Student: What is the target?

Tutor: A tail fiber assembly protein, or possibly one domain of it.

Student: Here are the sequences.

Target: MAIYFKDGFYHDDFGGFVPKGAVEISEEKYVELLEGQAKGKQIIGDSTGNPVLVEPQPSPAHELKEGEWIISPSKLTALLNEQRAAVWEKIKQNGTIIYAVACM

Starting nanobody, numbered sequentially: QVQLVESGGGLVQAGGSLRLSCAASGYTYSPLGMGWYRQAPGKERELVAGIFVENGKTYYADSVKGRFTISRDNAKNTVYLQMNSLKPEDTAVYYCAAPPAGPNHPAYWGQGTQVTVSS

In silico complex, binder last:
Amino acid sequence: MAIYFKDGFYHDDFGGFVPKGAVEISEEKYVELLEGQAKGKQIIGDSTGNPVLVEPQPSPAHELKEGEWIISPSKLTALLNEQRAAVWEKIKQNGTIIYAVACM
Amino acid sequence: QVQLVESGGGLVQAGGSLRLSCAASGYTYSPLGMGWYRQAPGKERELVAGIFVENGKTYYADSVKGRFTISRDNAKNTVYLQMNSLKPEDTAVYYCAAPPAGPNHPAYWGQGTQVTVSS
Repeated sequence: MAIYFKDGFYHDDFGGFVPKGAVEISEEKYVELLEGQAKGKQIIGDSTGNPVLVEPQPSPAHELKEGEWIISPSKLTALLNEQRAAVWEKIKQNGTIIYAVACM
Repeated sequence: QVQLVESGGGLVQAGGSLRLSCAASGYTYSPLGMGWYRQAPGKERELVAGIFVENGKTYYADSVKGRFTISRDNAKNTVYLQMNSLKPEDTAVYYCAAPPAGPNHPAYWGQGTQVTVSS
């Protein structure tokens, strides 16, 4: 069976639609991709349009850029602000103020 | 919209059998295949069995080979999982899934059906 990939999987048997520029993959490759996706990996197109598995998002501060996870400055700032707020709430619950807030 | 409806789960003794059913509808394009996945609490989801729509070729995880059989009703988008010689380690929520066609490829998942195998 002919299987094609371009931001999704397609076949042209039985009247299926295959977008222009889609790349053909084997049935064995397709199963490999599904096994990885079941375990939480992500399927992306590489620079030649072939589907590959990448690791799941390492942290909320990461964005996927060209097949690699990189730190997003804006997401990192949001994550750090959430962690600071959580520490501050714990300090308030214990009735103790510590220097963590002063280092902002 | 895509709908996947599982049925046939339940409580069964070790060594027993169950047959799961999955009816799929609402696809804009014919699915490439359909499959059964399972997830036990605190474990990763795993692909258990799959069947290709066009040629009927099957796939099984090593842990279920010889005990489970996937089949498809050729007139419908309905797949079955015959589970024989069930073991307590088969206890999980079983999900029917089919890969979508389109610019994104999220798997469409059913609500799941609980299979519990007692010793």

Where is the site?

Tutor: It spans the target's strand residues I3, F9, Y10 and H11, nearby loops, and a helical face from E27 to A38. All structures and outcomes here are computed by modelling the interface, not measured.

Student: The first trial is Y59F+A101E. In the binder, CDR2's Y59 touches target V31 and hydrogen-bonds to E35, while CDR3's A101 rests on target Y10.

Tutor: It scores level with the parent sequence, which stays. F59 still meets V31, and E101 only grazes the target. The lost hydroxyl bond seems dispensable, unless a new backbone bond from binder P100 to target F9 compensates.

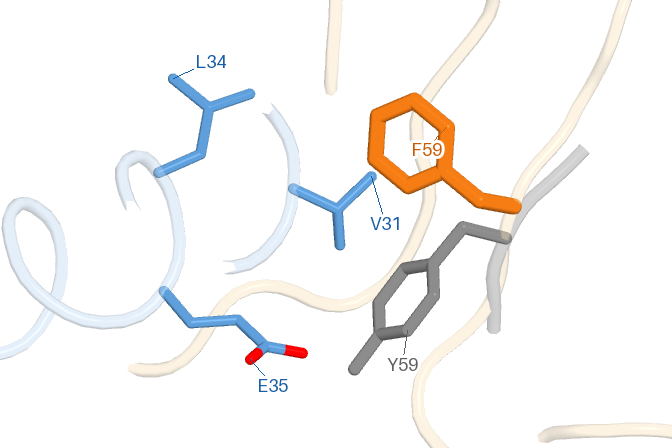
Y59F near target V31, L34 and E35, with the old side chain gray, the new orange and target residues blue. In every panel, a dashed line is a polar contact in that particular model; only those that persist from model to model count as bonds in the text.

Student: What about K57E+G102D? K57 in CDR2 forms a salt bridge with target E27; G102 in CDR3 brushes target D7, G8 and Y10.

Tutor: A predicted loss, with no reliable binding position. Both changes put acids near target acids, so repulsion is plausible.

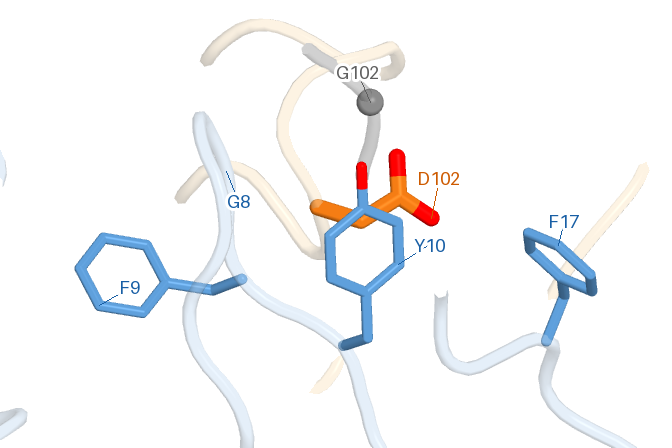
G102D overlaid on the earlier pose, with target G8, F9, Y10 and F17.

Student: And L32G+G102L? L32 in CDR1 nestles against target I3, H11 and Y30, and G102 has only glancing contacts.

Tutor: The modelled interface deteriorates, and placement becomes uncertain. Glycine may leave a hydrophobic gap at 32, or leucine may crowd 102.

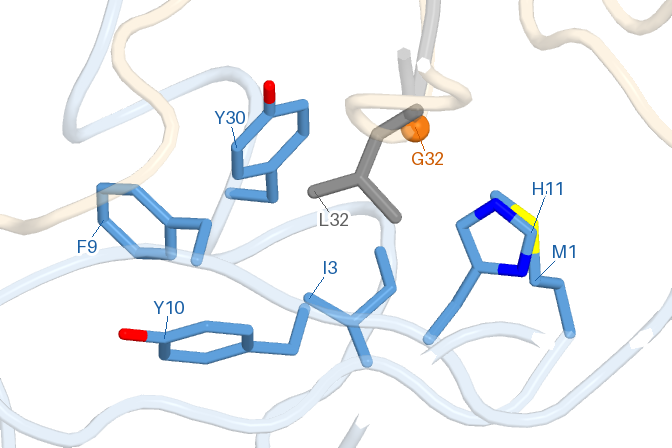
L32G overlaid on the earlier pose, with target I3, H11 and Y30.

Student: Y29M+L32E alters that same leucine, plus CDR1's Y29, which has no lasting contact.

Tutor: This is expected to hurt, and no convincing arrangement emerges. Burying a charge against target I3 and Y30 could be costly, though Y29M may contribute.

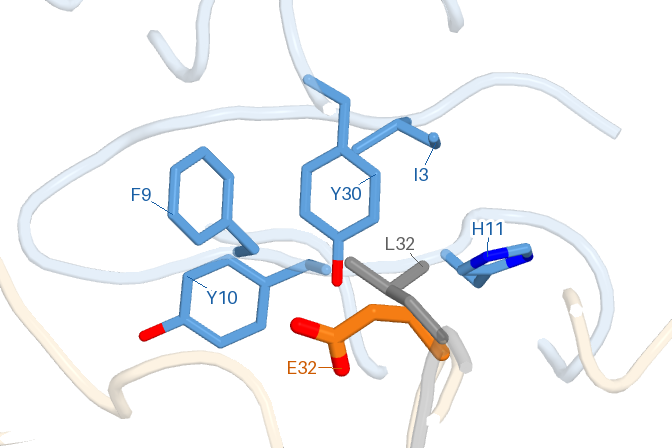
L32E among target I3, F9, H11 and Y30.

Student: How does Y29N+P100S fare? Y29 sits clear, and P100 in CDR3 skims target F9.

Tutor: The prediction is essentially unchanged, so the parent sequence stays. Neither new residue holds a contact, suggesting these positions contribute little here.

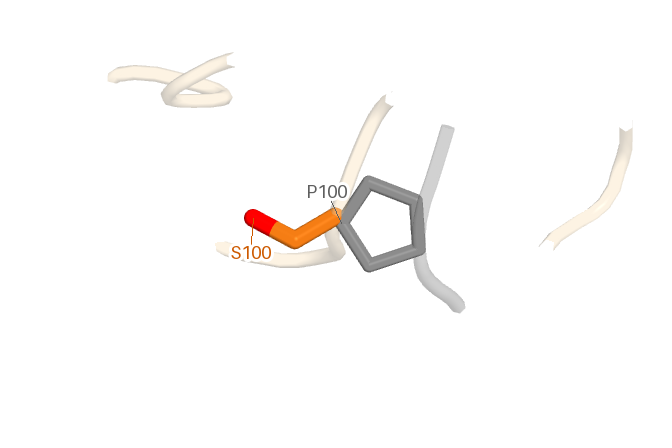
P100S, with no target residue close enough to draw.

Student: Take Y59R+P99E. Y59 meets target V31 and E35; P99 in CDR3 lies against target Y30.

Tutor: It scores below the parent sequence and cannot be placed with confidence. Both changes bring charge to largely nonpolar contacts, which may explain it.

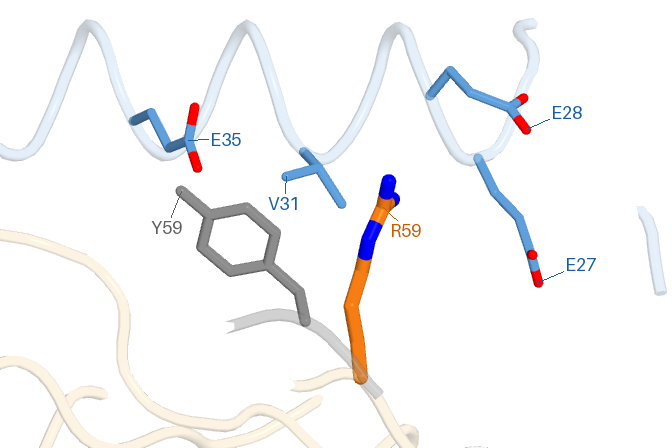
Y59R near target E27, E28, V31 and E35.

Student: What of L32M+N55I? L32 touches target I3, H11 and Y30, and CDR2's N55 hydrogen-bonds to target E27.

Tutor: The pair is predicted to weaken binding, leaving the pose unresolved. Isoleucine cannot supply that hydrogen bond, and methionine may fit less snugly than leucine.

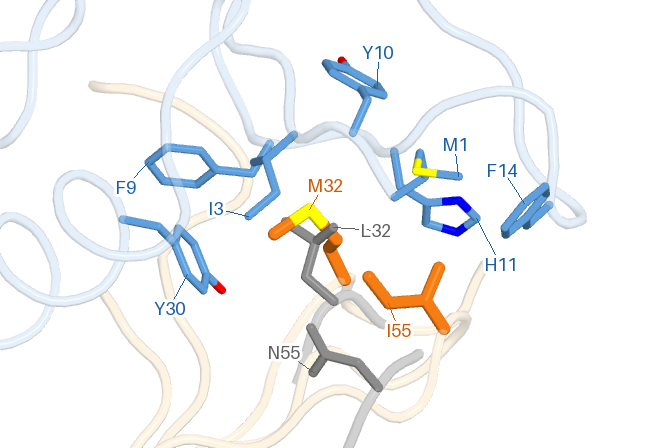
L32M+N55I, with target I3, H11, F14 and Y30.

Student: Now S30N+K57R. S30 in CDR1 has no steady partner, and K57 pairs with target E27.

Tutor: A predicted gain, making this the parent sequence. N30 reaches target F14, while R57 keeps the salt bridge and also lies against E27. Either added contact could be responsible. Binder Y59 loses its bond to target E35, again suggesting it is optional.

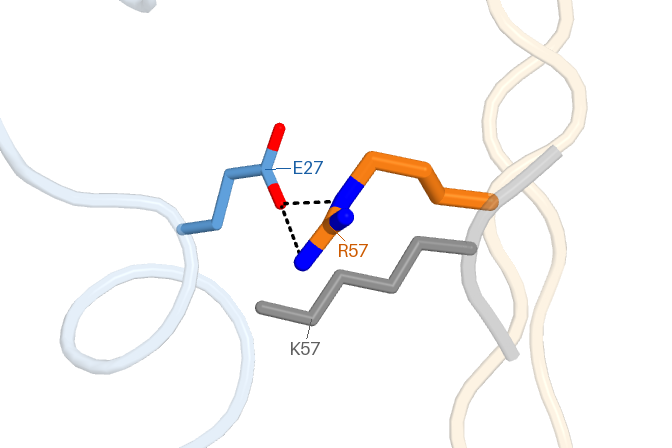
K57R beside target E27.

Student: What happens with P31I+P103S? P31 in CDR1 makes no stable contact; P103 in CDR3 now just grazes target D7 and Y10.

Tutor: The modelled interface deteriorates. The replacements touch much the same things, and binder L32 trades target M1 for F9. Contacts explain little here; removing two prolines might loosen the loops.

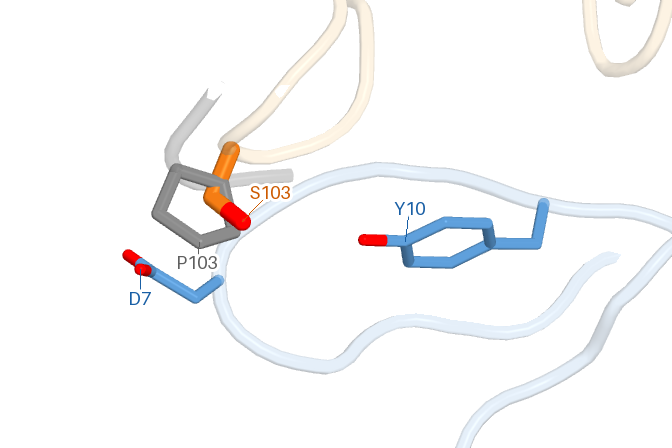
P103S near target D7 and Y10.

Student: And A101P+P103S? A101 now skims target G8, F9 and Y10, and P103 skims D7 and Y10.

Tutor: A large predicted loss. P101 meets target F14, but the binder shifts: framework E44 and R45 lose target K39 and A38, and CDR2's F52 loses target I3. Relocating a proline may reshape this version of CDR3 unfavorably.

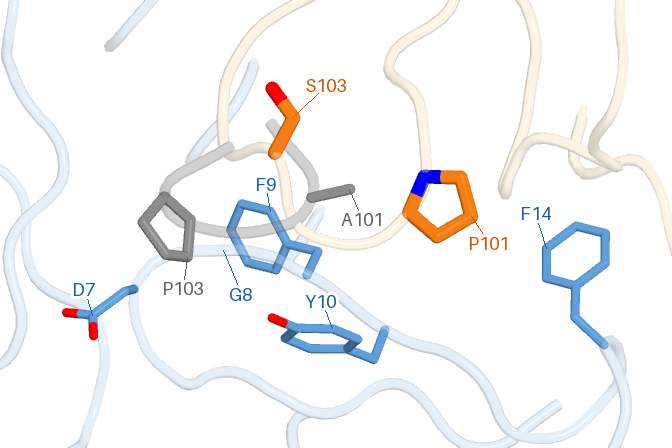
A101P+P103S, with target D7, G8, F9, Y10 and F14.

Student: Consider L32F+R57Y. L32 contacts target M1, I3, H11 and Y30, and R57 bridges to target E27.

Tutor: This scores far below the parent sequence, without a dependable pose. Tyrosine gives up the charge pair, and phenylalanine may be too bulky at 32.

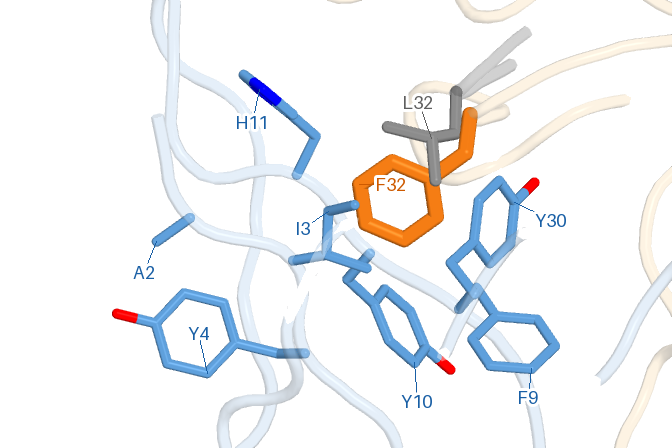
L32F among target I3, F9, H11 and Y30.

Student: What about P99H+P103S? P99 rests on target Y30, with P103 lightly touching D7 and Y10.

Tutor: The modelled interface improves, and both changes enter the parent sequence. H99 contacts target L34, S103 brushes G8 and F9, and binder N104 gains a hydrogen bond to target I43's backbone. CDR3 apparently reseats. Since P103S also appears in two losses, its effect may depend on its partner.

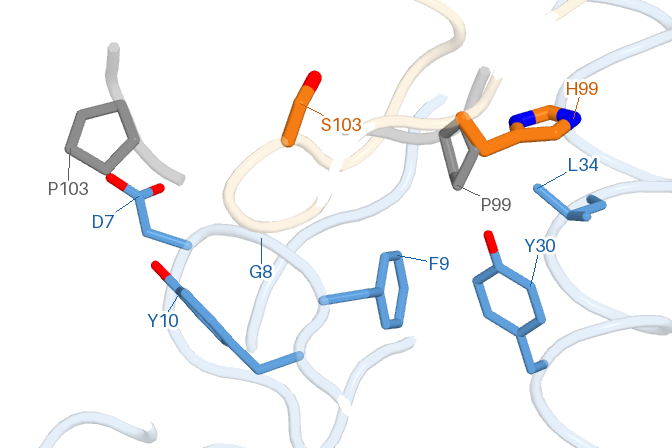
P99H+P103S, with target G8, F9, Y30 and L34.

Student: Then A101P+H105T? Both are in CDR3, where A101 grazes target F9 and H105 leans on target Q37.

Tutor: They are predicted to strengthen binding, so both carry forward. Their own contacts stay the same, but binder N104 adds a bond to target D7's backbone, and binder L32 exchanges target Y30 for F9 and Y10. The benefit looks indirect. A101P+P103S fares badly without H99 and T105, so the surrounding loop seems to matter.

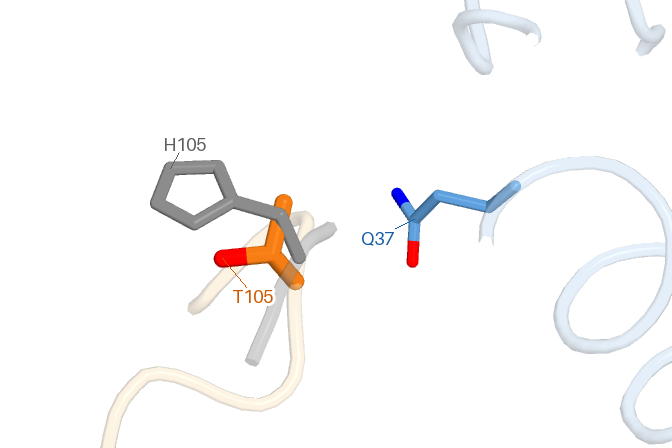
H105T beside target Q37.

Student: How about L32W+G102M? L32 sits against target F9, Y10 and H11, and G102 now shares a backbone hydrogen bond with F9.

Tutor: That is expected to hurt badly, and no trustworthy placement remains. Tryptophan may overfill its space, and a side chain at 102 may obstruct the backbone pairing.

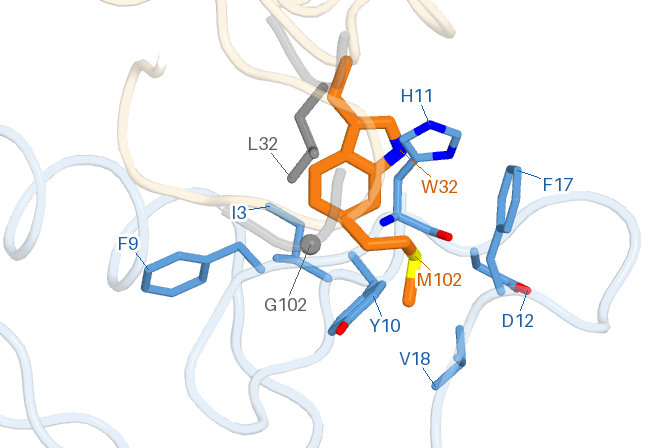
L32W+G102M overlaid on the earlier pose, with target I3, F9, Y10 and H11.

Student: And N104P+T105P? In CDR3, N104 hydrogen-bonds to target Q37 and the backbones of D7 and I43, while T105 touches Q37.

Tutor: The modelled interface deteriorates sharply. P105 meets target G8, F9 and I43 and makes a backbone bond to Q37, but P104 only brushes D7, and binder H99 loses target F9 and Y30. Proline cannot donate hydrogen bonds, and the added contacts probably cannot replace N104's network.

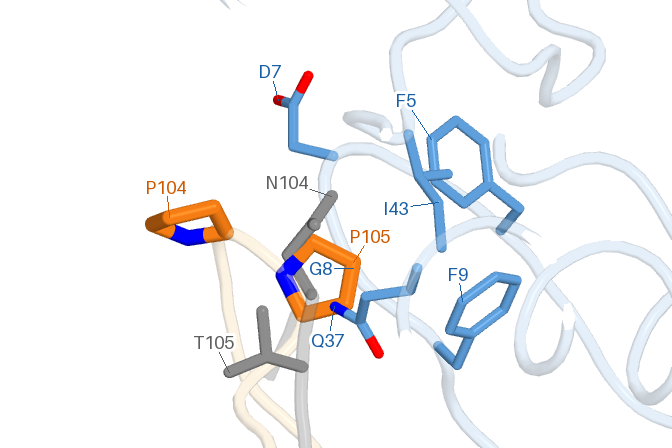
N104P+T105P, with target D7, G8, F9, Q37 and I43.

Student: What does R57I+Y59A do? R57 pairs with target E27, and Y59 covers target V31.

Tutor: It brings a large predicted loss. I57 hardly reaches E27, A59 still touches V31 with a much smaller side chain, and binder N104 loses its bond to target D7. The missing salt bridge is a likely cause, though losing the ring may matter too.

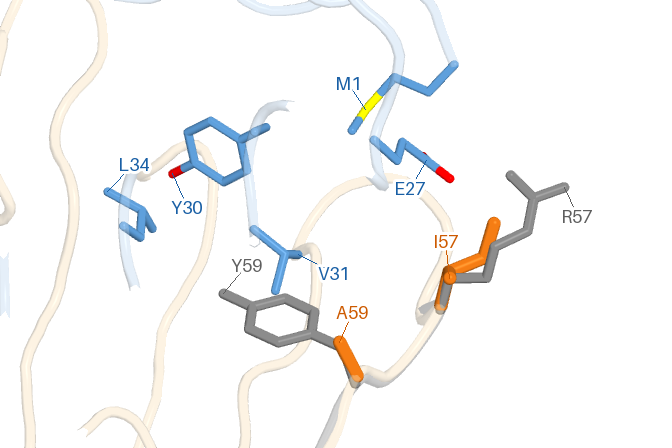
R57I+Y59A, with target E27, Y30 and V31.

Student: Which design is best overall?

Tutor: The one carrying S30N+K57R+P99H+A101P+P103S+H105T. It scores far above the start, with moderate confidence in its predicted interface.

Its sequence: QVQLVESGGGLVQAGGSLRLSCAASGYTYNPLGMGWYRQAPGKERELVAGIFVENGRTYYADSVKGRFTISRDNAKNTVYLQMNSLKPEDTAVYYCAAHPPGSNTPAYWGQGTQVTVSS

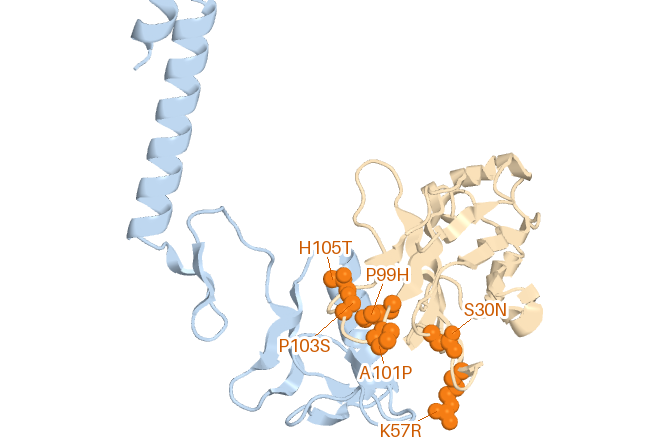
The final complex, with the target pale blue, the binder pale orange and changed side chains as orange spheres.

Student: So what does this target want from a binder?

Tutor: The predictions favor a positive side chain at binder 57, with the hydrogen-bond donor N55 nearby, both facing target E27. They favor leucine at 32 against target F9, Y10 and H11, and an aromatic ring at 59 over target V31. Binder F52, never varied, covers target M1, I3 and Y30, while framework Y37, E44, R45 and L47 meet target E35, A38 and K39.

In CDR3, they favor H99 against target F9 and Y30, small residues at 102 and 103 whose backbones bond to F9, and N104 linking target D7, Q37 and I43, with P101 and T105 alongside.

They disfavor replacing L32 or G102, removing the positive charge at 57, introducing charges at 59 and 99, and placing prolines at 104 and 105. Every trial pairs two changes, so each single-position preference remains an inference.